Engineer: The target is a membrane protein from unclassified Caudoviricetes, possibly just one domain of it.

Target sequence: MDKKDVAIAASAIAITVLAVKLQDRTRKLDRLKKSARKLVNWTEIAQKVIRDTWEKHPELVGELPEDILVDISFYNIMTKEDLT

Starting nanobody, numbered sequentially along the chain: QVQLVESGGGLVQAGGSLRLSCGASGTGFIGFEDGWYRQASGKQRELVASITNLGGTEYADSVKGRFTISRDNAKNTVYLQMNSLKPEDTAVYYCKALVILGRRLESYWGQGTQVTVSS

In silico complex, binder last:
Amino acid sequence: MDKKDVAIAASAIAITVLAVKLQDRTRKLDRLKKSARKLVNWTEIAQKVIRDTWEKHPELVGELPEDILVDISFYNIMTKEDLT
Amino acid sequence: QVQLVESGGGLVQAGGSLRLSCGASGTGFIGFEDGWYRQASGKQRELVASITNLGGTEYADSVKGRFTISRDNAKNTVYLQMNSLKPEDTAVYYCKALVILGRRLESYWGQGTQVTVSS
């Protein structure tokens, strides 16, 4: 195997390692996107339950906890790109 | 204190279109959910469409596919695009804003805007 064949083989190995790394990061990103979409969906469900409960029995809702207000305020500034 | 200003109502022929707007003004509130309701003469007020702060929508069955609710968060404005209007869509249309003020849910209503669909 001459010097050119060794250089080609090393380059192919490097390209393969980079491709595997890229595929792994892409898969991790997809899992994070799915988790974020699940959180948004649960938040939608929770907000509708809060609204429905408040309309029928406003005394049961009362003051909303601070951590929920922070979460709702955060969702109010999210763009649709962040949600899709 | 939140104030709602509705616009865009009027007289339109069947098959026509209208776009209702509802602008919210005020400070210190967190948007939670907005909606459009309508009340025809002699009938109970009914939900037409709603939209949450996350963009989730609901529609009455009678308007699905014809009406679209949308929200411009930067302008605190909610819209109702009404297409393929029918005489049975004739009603006073009200916007409702469900917001958080002082850690509590509060609702506010607009004054109503008349929509009349002639055959």

Analyst: The structures and binding changes here all come from computed predictions for each variant, not from measurements.

Engineer: Is p.Glu58Leu + p.Leu105Gly something I'd regret ordering, binding-wise?

Analyst: Probably; predicted binding gets much worse. In the starting design, our reference, CDR2's Glu58 forms a salt bridge with target Lys48, and CDR3's Leu105 rests against target Trp54. The mutations remove a charge and a hydrophobic side chain, and the variant finds no reliable pose. Either loss could be responsible.

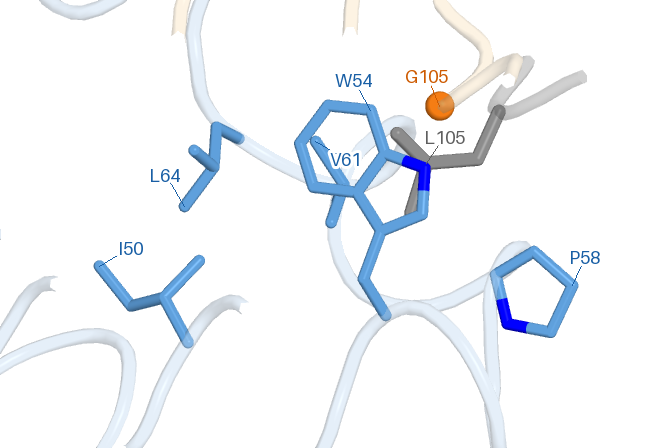
The p.Leu105Gly site near target Ile50, Trp54 and Leu64, with the old side chain gray, the new one orange and target residues blue. Throughout, dashed lines are the polar contacts of just the one model drawn; the discussion ignores those that don't recur across predictions.

Engineer: How does p.Leu54Gly + p.Leu105Phe stack up against the reference?

Analyst: Far behind it in predicted binding. The nanobody's Leu54, in CDR2, lies against target Thr43, Glu44 and Tyr75. Glycine removes that side chain, while phenylalanine adds bulk beside target Trp54. The model cannot place this variant with confidence, so the two effects remain unresolved.

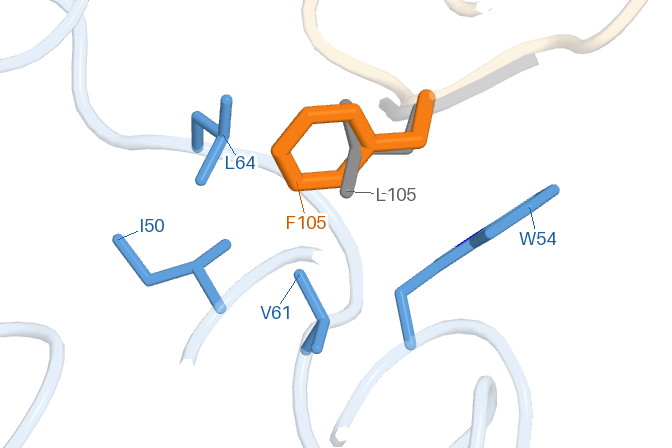
The p.Leu105Phe site with target Ile50, Trp54, Val61 and Leu64.

Engineer: Should I expect p.Phe32Asn + p.Leu98Ile to boost binding?

Analyst: No, expect about the same, so the reference stays. CDR1's Phe32 sits against target Gln47, Ile50 and Ile72, whereas asparagine hydrogen-bonds to target Gln47 and Arg51. In CDR3, Ile98 keeps leucine's contacts with target Arg51 and Trp54. The new hydrogen bonds may offset the lost packing, though the nanobody's Glu58 also loses its salt bridge.

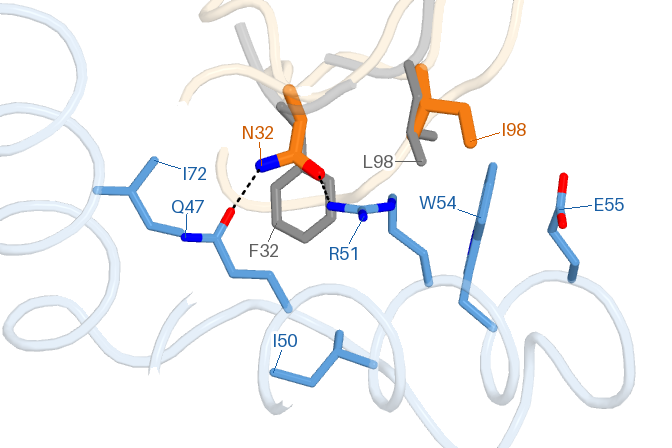
The p.Phe32Asn + p.Leu98Ile sites with target Gln47, Ile50, Arg51, Trp54 and Ile72.

Engineer: How would p.Ile30Glu + p.Phe32His change the interaction with the target?

Analyst: It would weaken it greatly in the prediction, leaving no dependable pose. CDR1's Ile30 grazes target Leu69, Ile72, Ser73 and Asn76. Putting a charge beside those hydrocarbon side chains may be costly, particularly while the nanobody's Phe32 becomes more polar too.

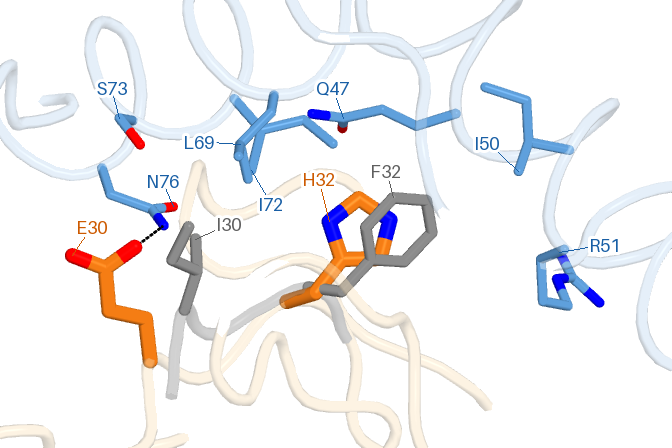
The p.Ile30Glu + p.Phe32His sites with target Gln47, Ile50, Leu69, Ile72 and Asn76.

Engineer: Would I regret ordering p.Asn53His + p.Gly102Val?

Analyst: Probably; modelled binding falls sharply. CDR2's Asn53 hydrogen-bonds to target Gln47 and leans on target Asn76, while CDR3's Gly102 only brushes target Glu63. No clear binding arrangement emerges. Histidine may fit the amide's place poorly, or valine may restrict a loop that needs glycine's flexibility.

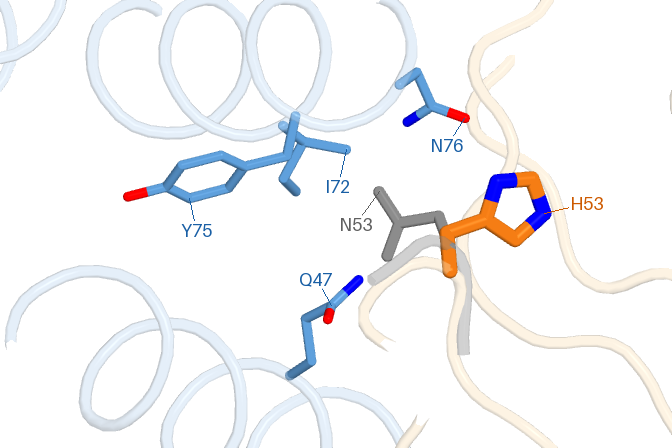
The p.Asn53His site with target Gln47, Ile72, Tyr75 and Asn76.

Engineer: How does p.Phe32Trp + p.Asn53His compare with the reference?

Analyst: It falls behind in predicted binding, again without a trustworthy pose. Tryptophan puts a larger ring where the nanobody's Phe32 meets target Gln47, Ile50 and Ile72. Both variants carrying His53 decline, which suggests that the amide's bond to target Gln47 matters, although neither isolates it.

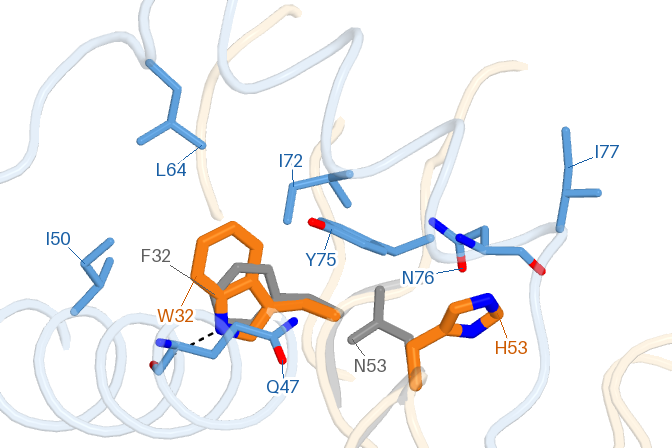
The p.Phe32Trp + p.Asn53His sites with target Gln47, Ile50, Ile72, Tyr75 and Asn76.

Engineer: Is p.Ile30Arg + p.Gly102Glu likely to boost binding?

Analyst: No, expect a decline. The nanobody's Arg30 reaches target Leu69, but Glu102 finds no lasting partner. Its Phe32 gains a backbone hydrogen bond to target Gln47, yet Gly31 and Asn53 lose hold of target Asn76, and Ile100 leaves target Ile72. Those losses along one helix may outweigh the gain.

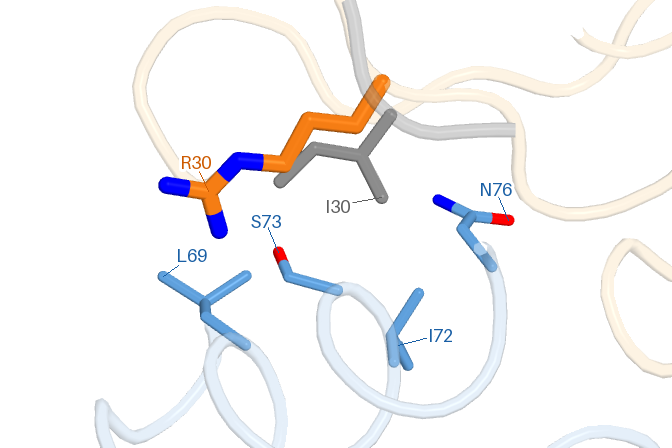
The p.Ile30Arg site with target Leu69, Ile72, Ser73 and Asn76.

Engineer: What would p.Thr52Asp + p.Arg103Thr do to the interaction?

Analyst: It is predicted to weaken it severely, with no settled pose. CDR3's Arg103 forms a salt bridge with target Glu66, lies along Glu63 and Leu69, and bonds backbone to backbone with Leu64. Threonine lacks its reach and charge. CDR2's Thr52 hydrogen-bonds to target Glu44, which could repel an aspartate.

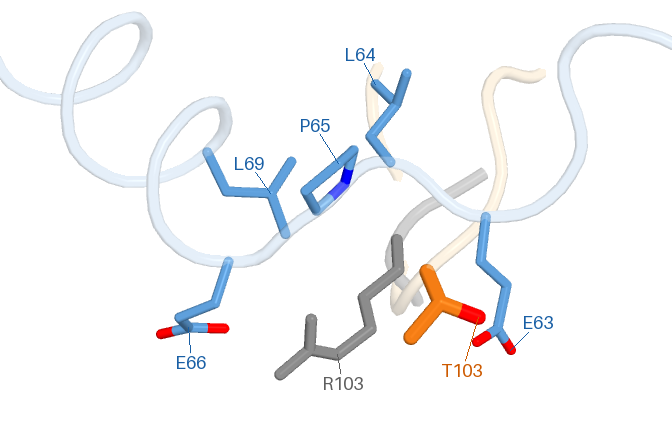
The p.Arg103Thr site, laid onto the earlier design's pose, with target Glu63, Leu64, Glu66 and Leu69.

Engineer: Is p.Gly31Arg + p.Leu98Asp an order I'd regret?

Analyst: Probably; computed binding is far worse, and the placement is uncertain. CDR1's Gly31 hydrogen-bonds through its backbone to target Asn76, an approach that arginine may obstruct. Aspartate also puts a charge where the nanobody's Leu98 provides hydrophobic contact with target Arg51 and Trp54.

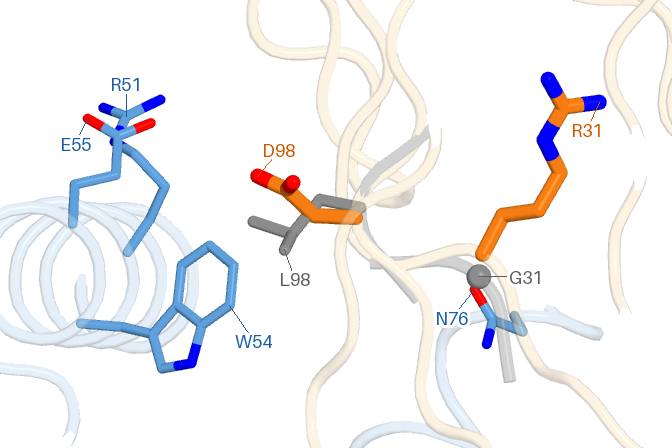
The p.Gly31Arg + p.Leu98Asp sites, laid onto the earlier design's pose, with target Arg51, Trp54, Glu55 and Asn76.

Engineer: Where does p.Glu33Asp + p.Ser107Thr stand against the reference?

Analyst: Behind it in predicted binding. CDR1's Asp33 preserves glutamate's salt bridge with target Arg51, and CDR3's Thr107 hydrogen-bonds to target Trp54, which serine simply rests against. The nanobody's Thr52 loses its packing against target Glu44, but other contacts appear, so the contacts don't readily explain the decline.

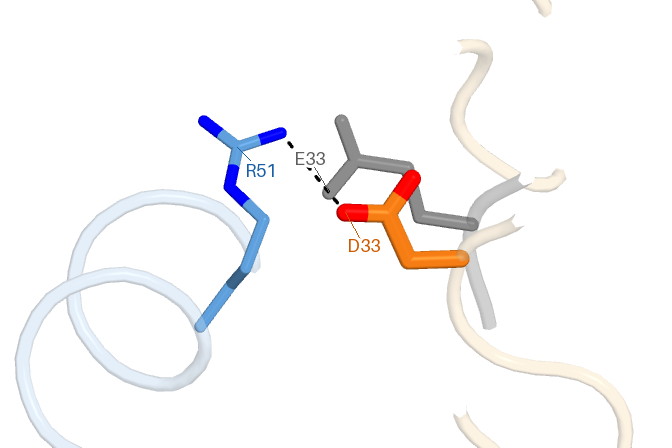
The p.Glu33Asp site with target Arg51.

Engineer: Should I expect a boost from p.Gly56Asp + p.Leu98Val?

Analyst: Yes, a boost is predicted, and this becomes the reference. CDR2's Gly56 has a backbone hydrogen bond to target Glu44; Asp56 loses it and just skims target Lys48. The shorter Val98 keeps target Trp54 but releases Arg51. The nanobody's Thr52 moves from target Glu44 to Arg51, which Phe32 now also engages through packing and a backbone hydrogen bond. That regrouping may help, though neither mutation can be credited alone.

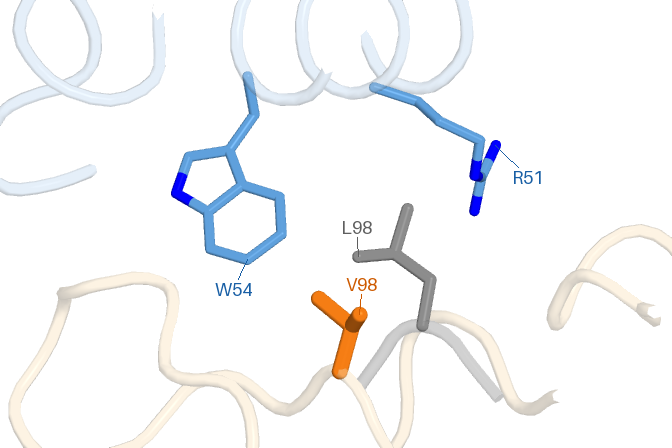
The p.Leu98Val site with target Arg51 and Trp54.

Engineer: On that new reference, how would p.Ile100Val + p.Leu105Phe change the interaction?

Analyst: The prediction is that it weakens. The nanobody's Phe105 extends beyond target Trp54 to Ile50, Arg51, Leu64 and Ile72. However, CDR3's Ile100 touches target Leu64, Leu69 and Ile72, and valine loses Leu69. The nanobody's Phe32 also gives up target Ile50 and its bond to Arg51. The new ring may displace its neighbors as much as add contact.

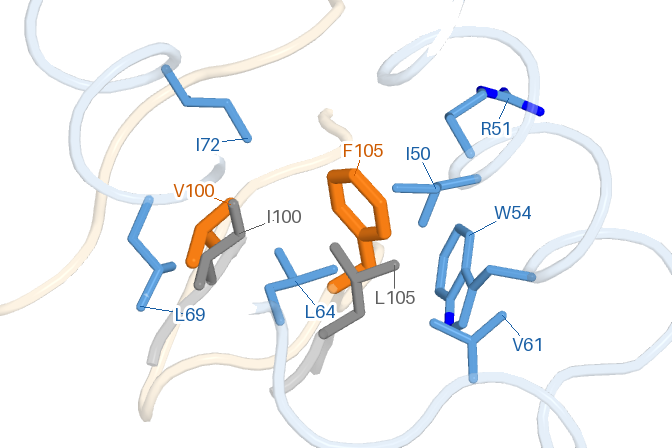
The p.Ile100Val + p.Leu105Phe sites with target Ile50, Arg51, Trp54, Leu64, Leu69 and Ile72.

Engineer: Would I be sorry to have ordered p.Asn53Ser + p.Ile100Gln?

Analyst: Probably; predicted binding drops steeply, and no convincing complex forms. The reference's Asn53 hydrogen-bonds to target Gln47, Arg51 and Asn76, a network serine may be too short to span. Gln100 brings a polar amide to the hydrophobic patch of target Leu64, Leu69 and Ile72.

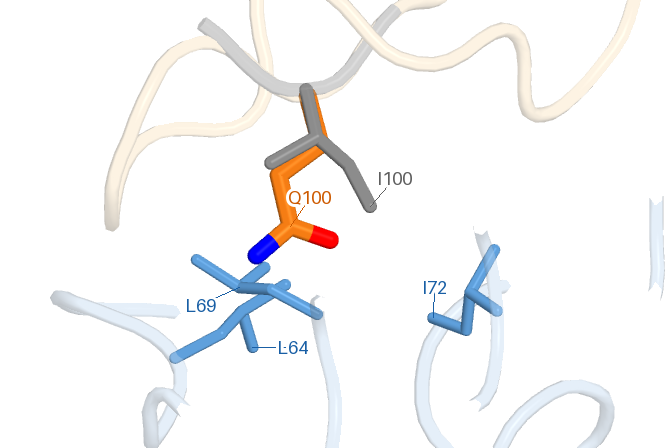
The p.Ile100Gln site, laid onto the earlier design's pose, with target Leu64, Leu69 and Ile72.

Engineer: How does p.Phe32Leu + p.Leu54Gly measure up to the reference?

Analyst: Ahead of it in predicted binding, so both mutations carry forward. The nanobody's Leu32 settles on target Ile72, giving up phenylalanine's contacts with Gln47, Ile50 and Arg51. Gly54 sheds leucine's packing on target Glu44, Gln47, Lys48 and Tyr75, and only grazes Tyr75 and Thr79. The neighboring Asn53 loses its bond to target Arg51 but now lies against Tyr75, perhaps because it has room. Gly54 also appears in the much weaker variant with p.Leu105Phe, so its value may depend on context.

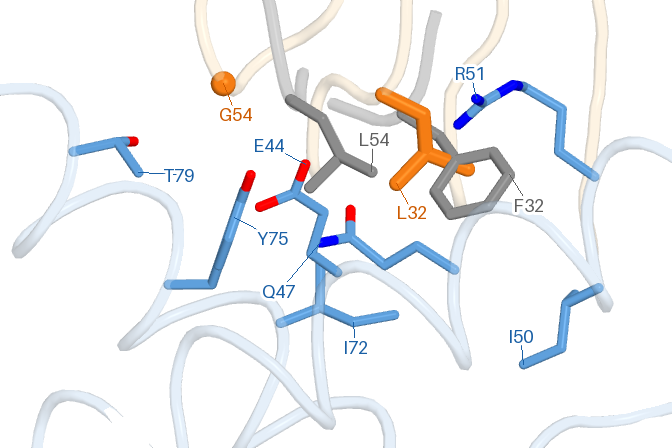
The p.Phe32Leu + p.Leu54Gly sites with target Glu44, Gln47, Ile50, Arg51, Ile72 and Tyr75.

Engineer: Can I expect p.Gly31Ser + p.Gly54Phe to improve binding?

Analyst: No, expect a large decline, with no credible pose. Both mutations add side chains where the nanobody has none: at Gly31, whose backbone bonds to target Asn76, and at Gly54, beside target Tyr75 and Thr79. Crowding at either site is plausible.

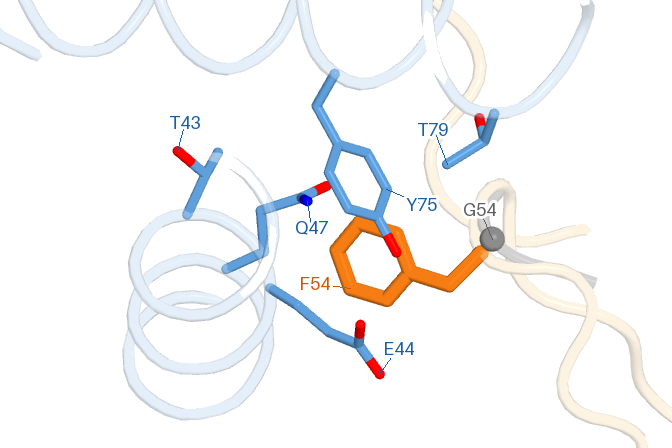
The p.Gly54Phe site, laid onto the earlier design's pose, with target Glu44, Gln47, Tyr75 and Thr79.

Engineer: How would p.Glu33Asp + p.Asp56Ala affect the interaction?

Analyst: It is predicted to strengthen it, making this the reference. The nanobody's Glu33 sits near target Glu55, and its Asp56 near target Glu44. Both like-charge pairings disappear: Asp33 keeps the salt bridge with target Arg51, and Ala56 makes no steady contact. Val98 and Leu105 also gain contact with that arginine. Reduced repulsion is a reasonable inference, but Asp33 accompanies a decline when paired with p.Ser107Thr, so it guarantees nothing alone.

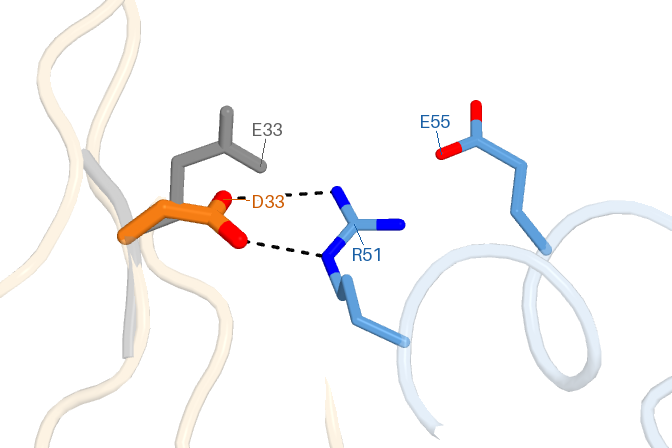
The p.Glu33Asp site with target Arg51 and Glu55.

Engineer: Would I regret an order for p.Gly31Arg + p.Val98Tyr?

Analyst: Probably; modelled binding is much poorer, and the pose is unresolved. Tyrosine may be too large for Val98's place against target Arg51 and Trp54, and arginine again threatens Gly31's backbone bond to target Asn76. Every step replacing Gly31 fares badly, though always alongside another mutation.

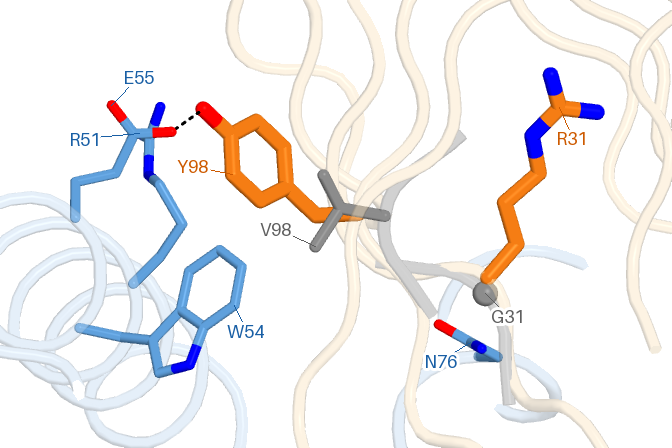
The p.Gly31Arg + p.Val98Tyr sites with target Arg51, Trp54, Glu55 and Asn76.

Engineer: How does p.Asp33Glu + p.Gly54Leu stack up against the reference?

Analyst: Far behind it in predicted binding, although both are starting residues. The nanobody's Glu33 retains the salt bridge with target Arg51, and Leu54 gains packing against target Val40, Thr43, Glu44 and Tyr75. But Asn53 loses target Tyr75, and Leu105 loses target Ile50. The longer side chains may shift the nanobody's seating, though the contacts hardly explain so large a drop.

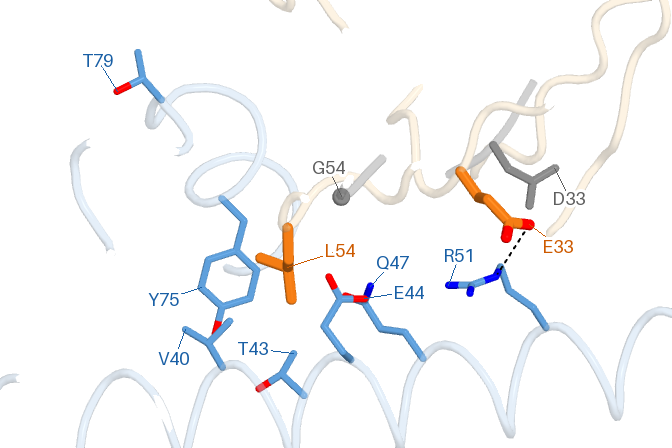
The p.Asp33Glu + p.Gly54Leu sites with target Val40, Thr43, Glu44, Arg51 and Tyr75.

Engineer: Which design comes out best overall?

Analyst: The one carrying p.Phe32Leu + p.Glu33Asp + p.Leu54Gly + p.Gly56Ala + p.Leu98Val. Its predicted binding is far better than the start's, with moderate confidence in the interface.

Final sequence: QVQLVESGGGLVQAGGSLRLSCGASGTGFIGLDDGWYRQASGKQRELVASITNGGATEYADSVKGRFTISRDNAKNTVYLQMNSLKPEDTAVYYCKAVVILGRRLESYWGQGTQVTVSS

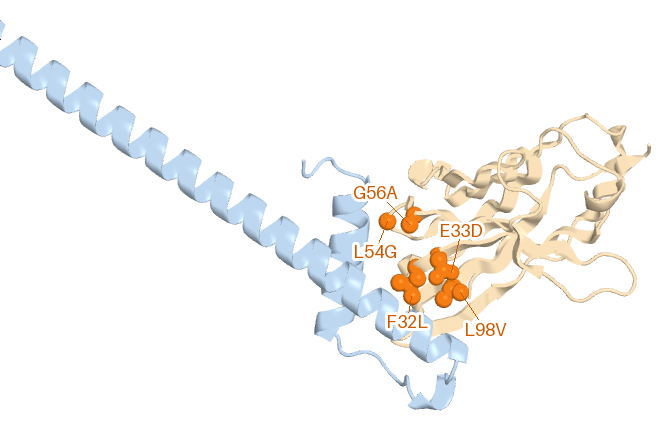
The whole final complex, with the target pale blue, the nanobody pale orange and side chains that differ from the start as orange spheres.

Engineer: What does this target want from a binder?

Analyst: The predictions favor modest-sized aliphatic side chains on its hydrophobic surface. The nanobody's Ile30, Leu32 and Ile100 together cover target Leu64, Leu69 and Ile72, while Val98 and Leu105 meet target Arg51 and Trp54, with Leu105 also reaching Ile50 and Leu64.

Around these, they favor well-placed polar partners: a short acid at 33 for target Arg51, arginine at 103 for target Glu66, glycine at 31 for the backbone bond to target Asn76, and asparagine at 53 for target Gln47, Tyr75 and Asn76. In this design, nanobody positions 54 and 56 do best small and uncharged.

They disfavor charged or polar replacements at 30, 98 and 100, added bulk at 31, 54, 98 and 105, and probably acids close to target Glu44 or Glu55. Since every step pairs two mutations, each preference remains an inference.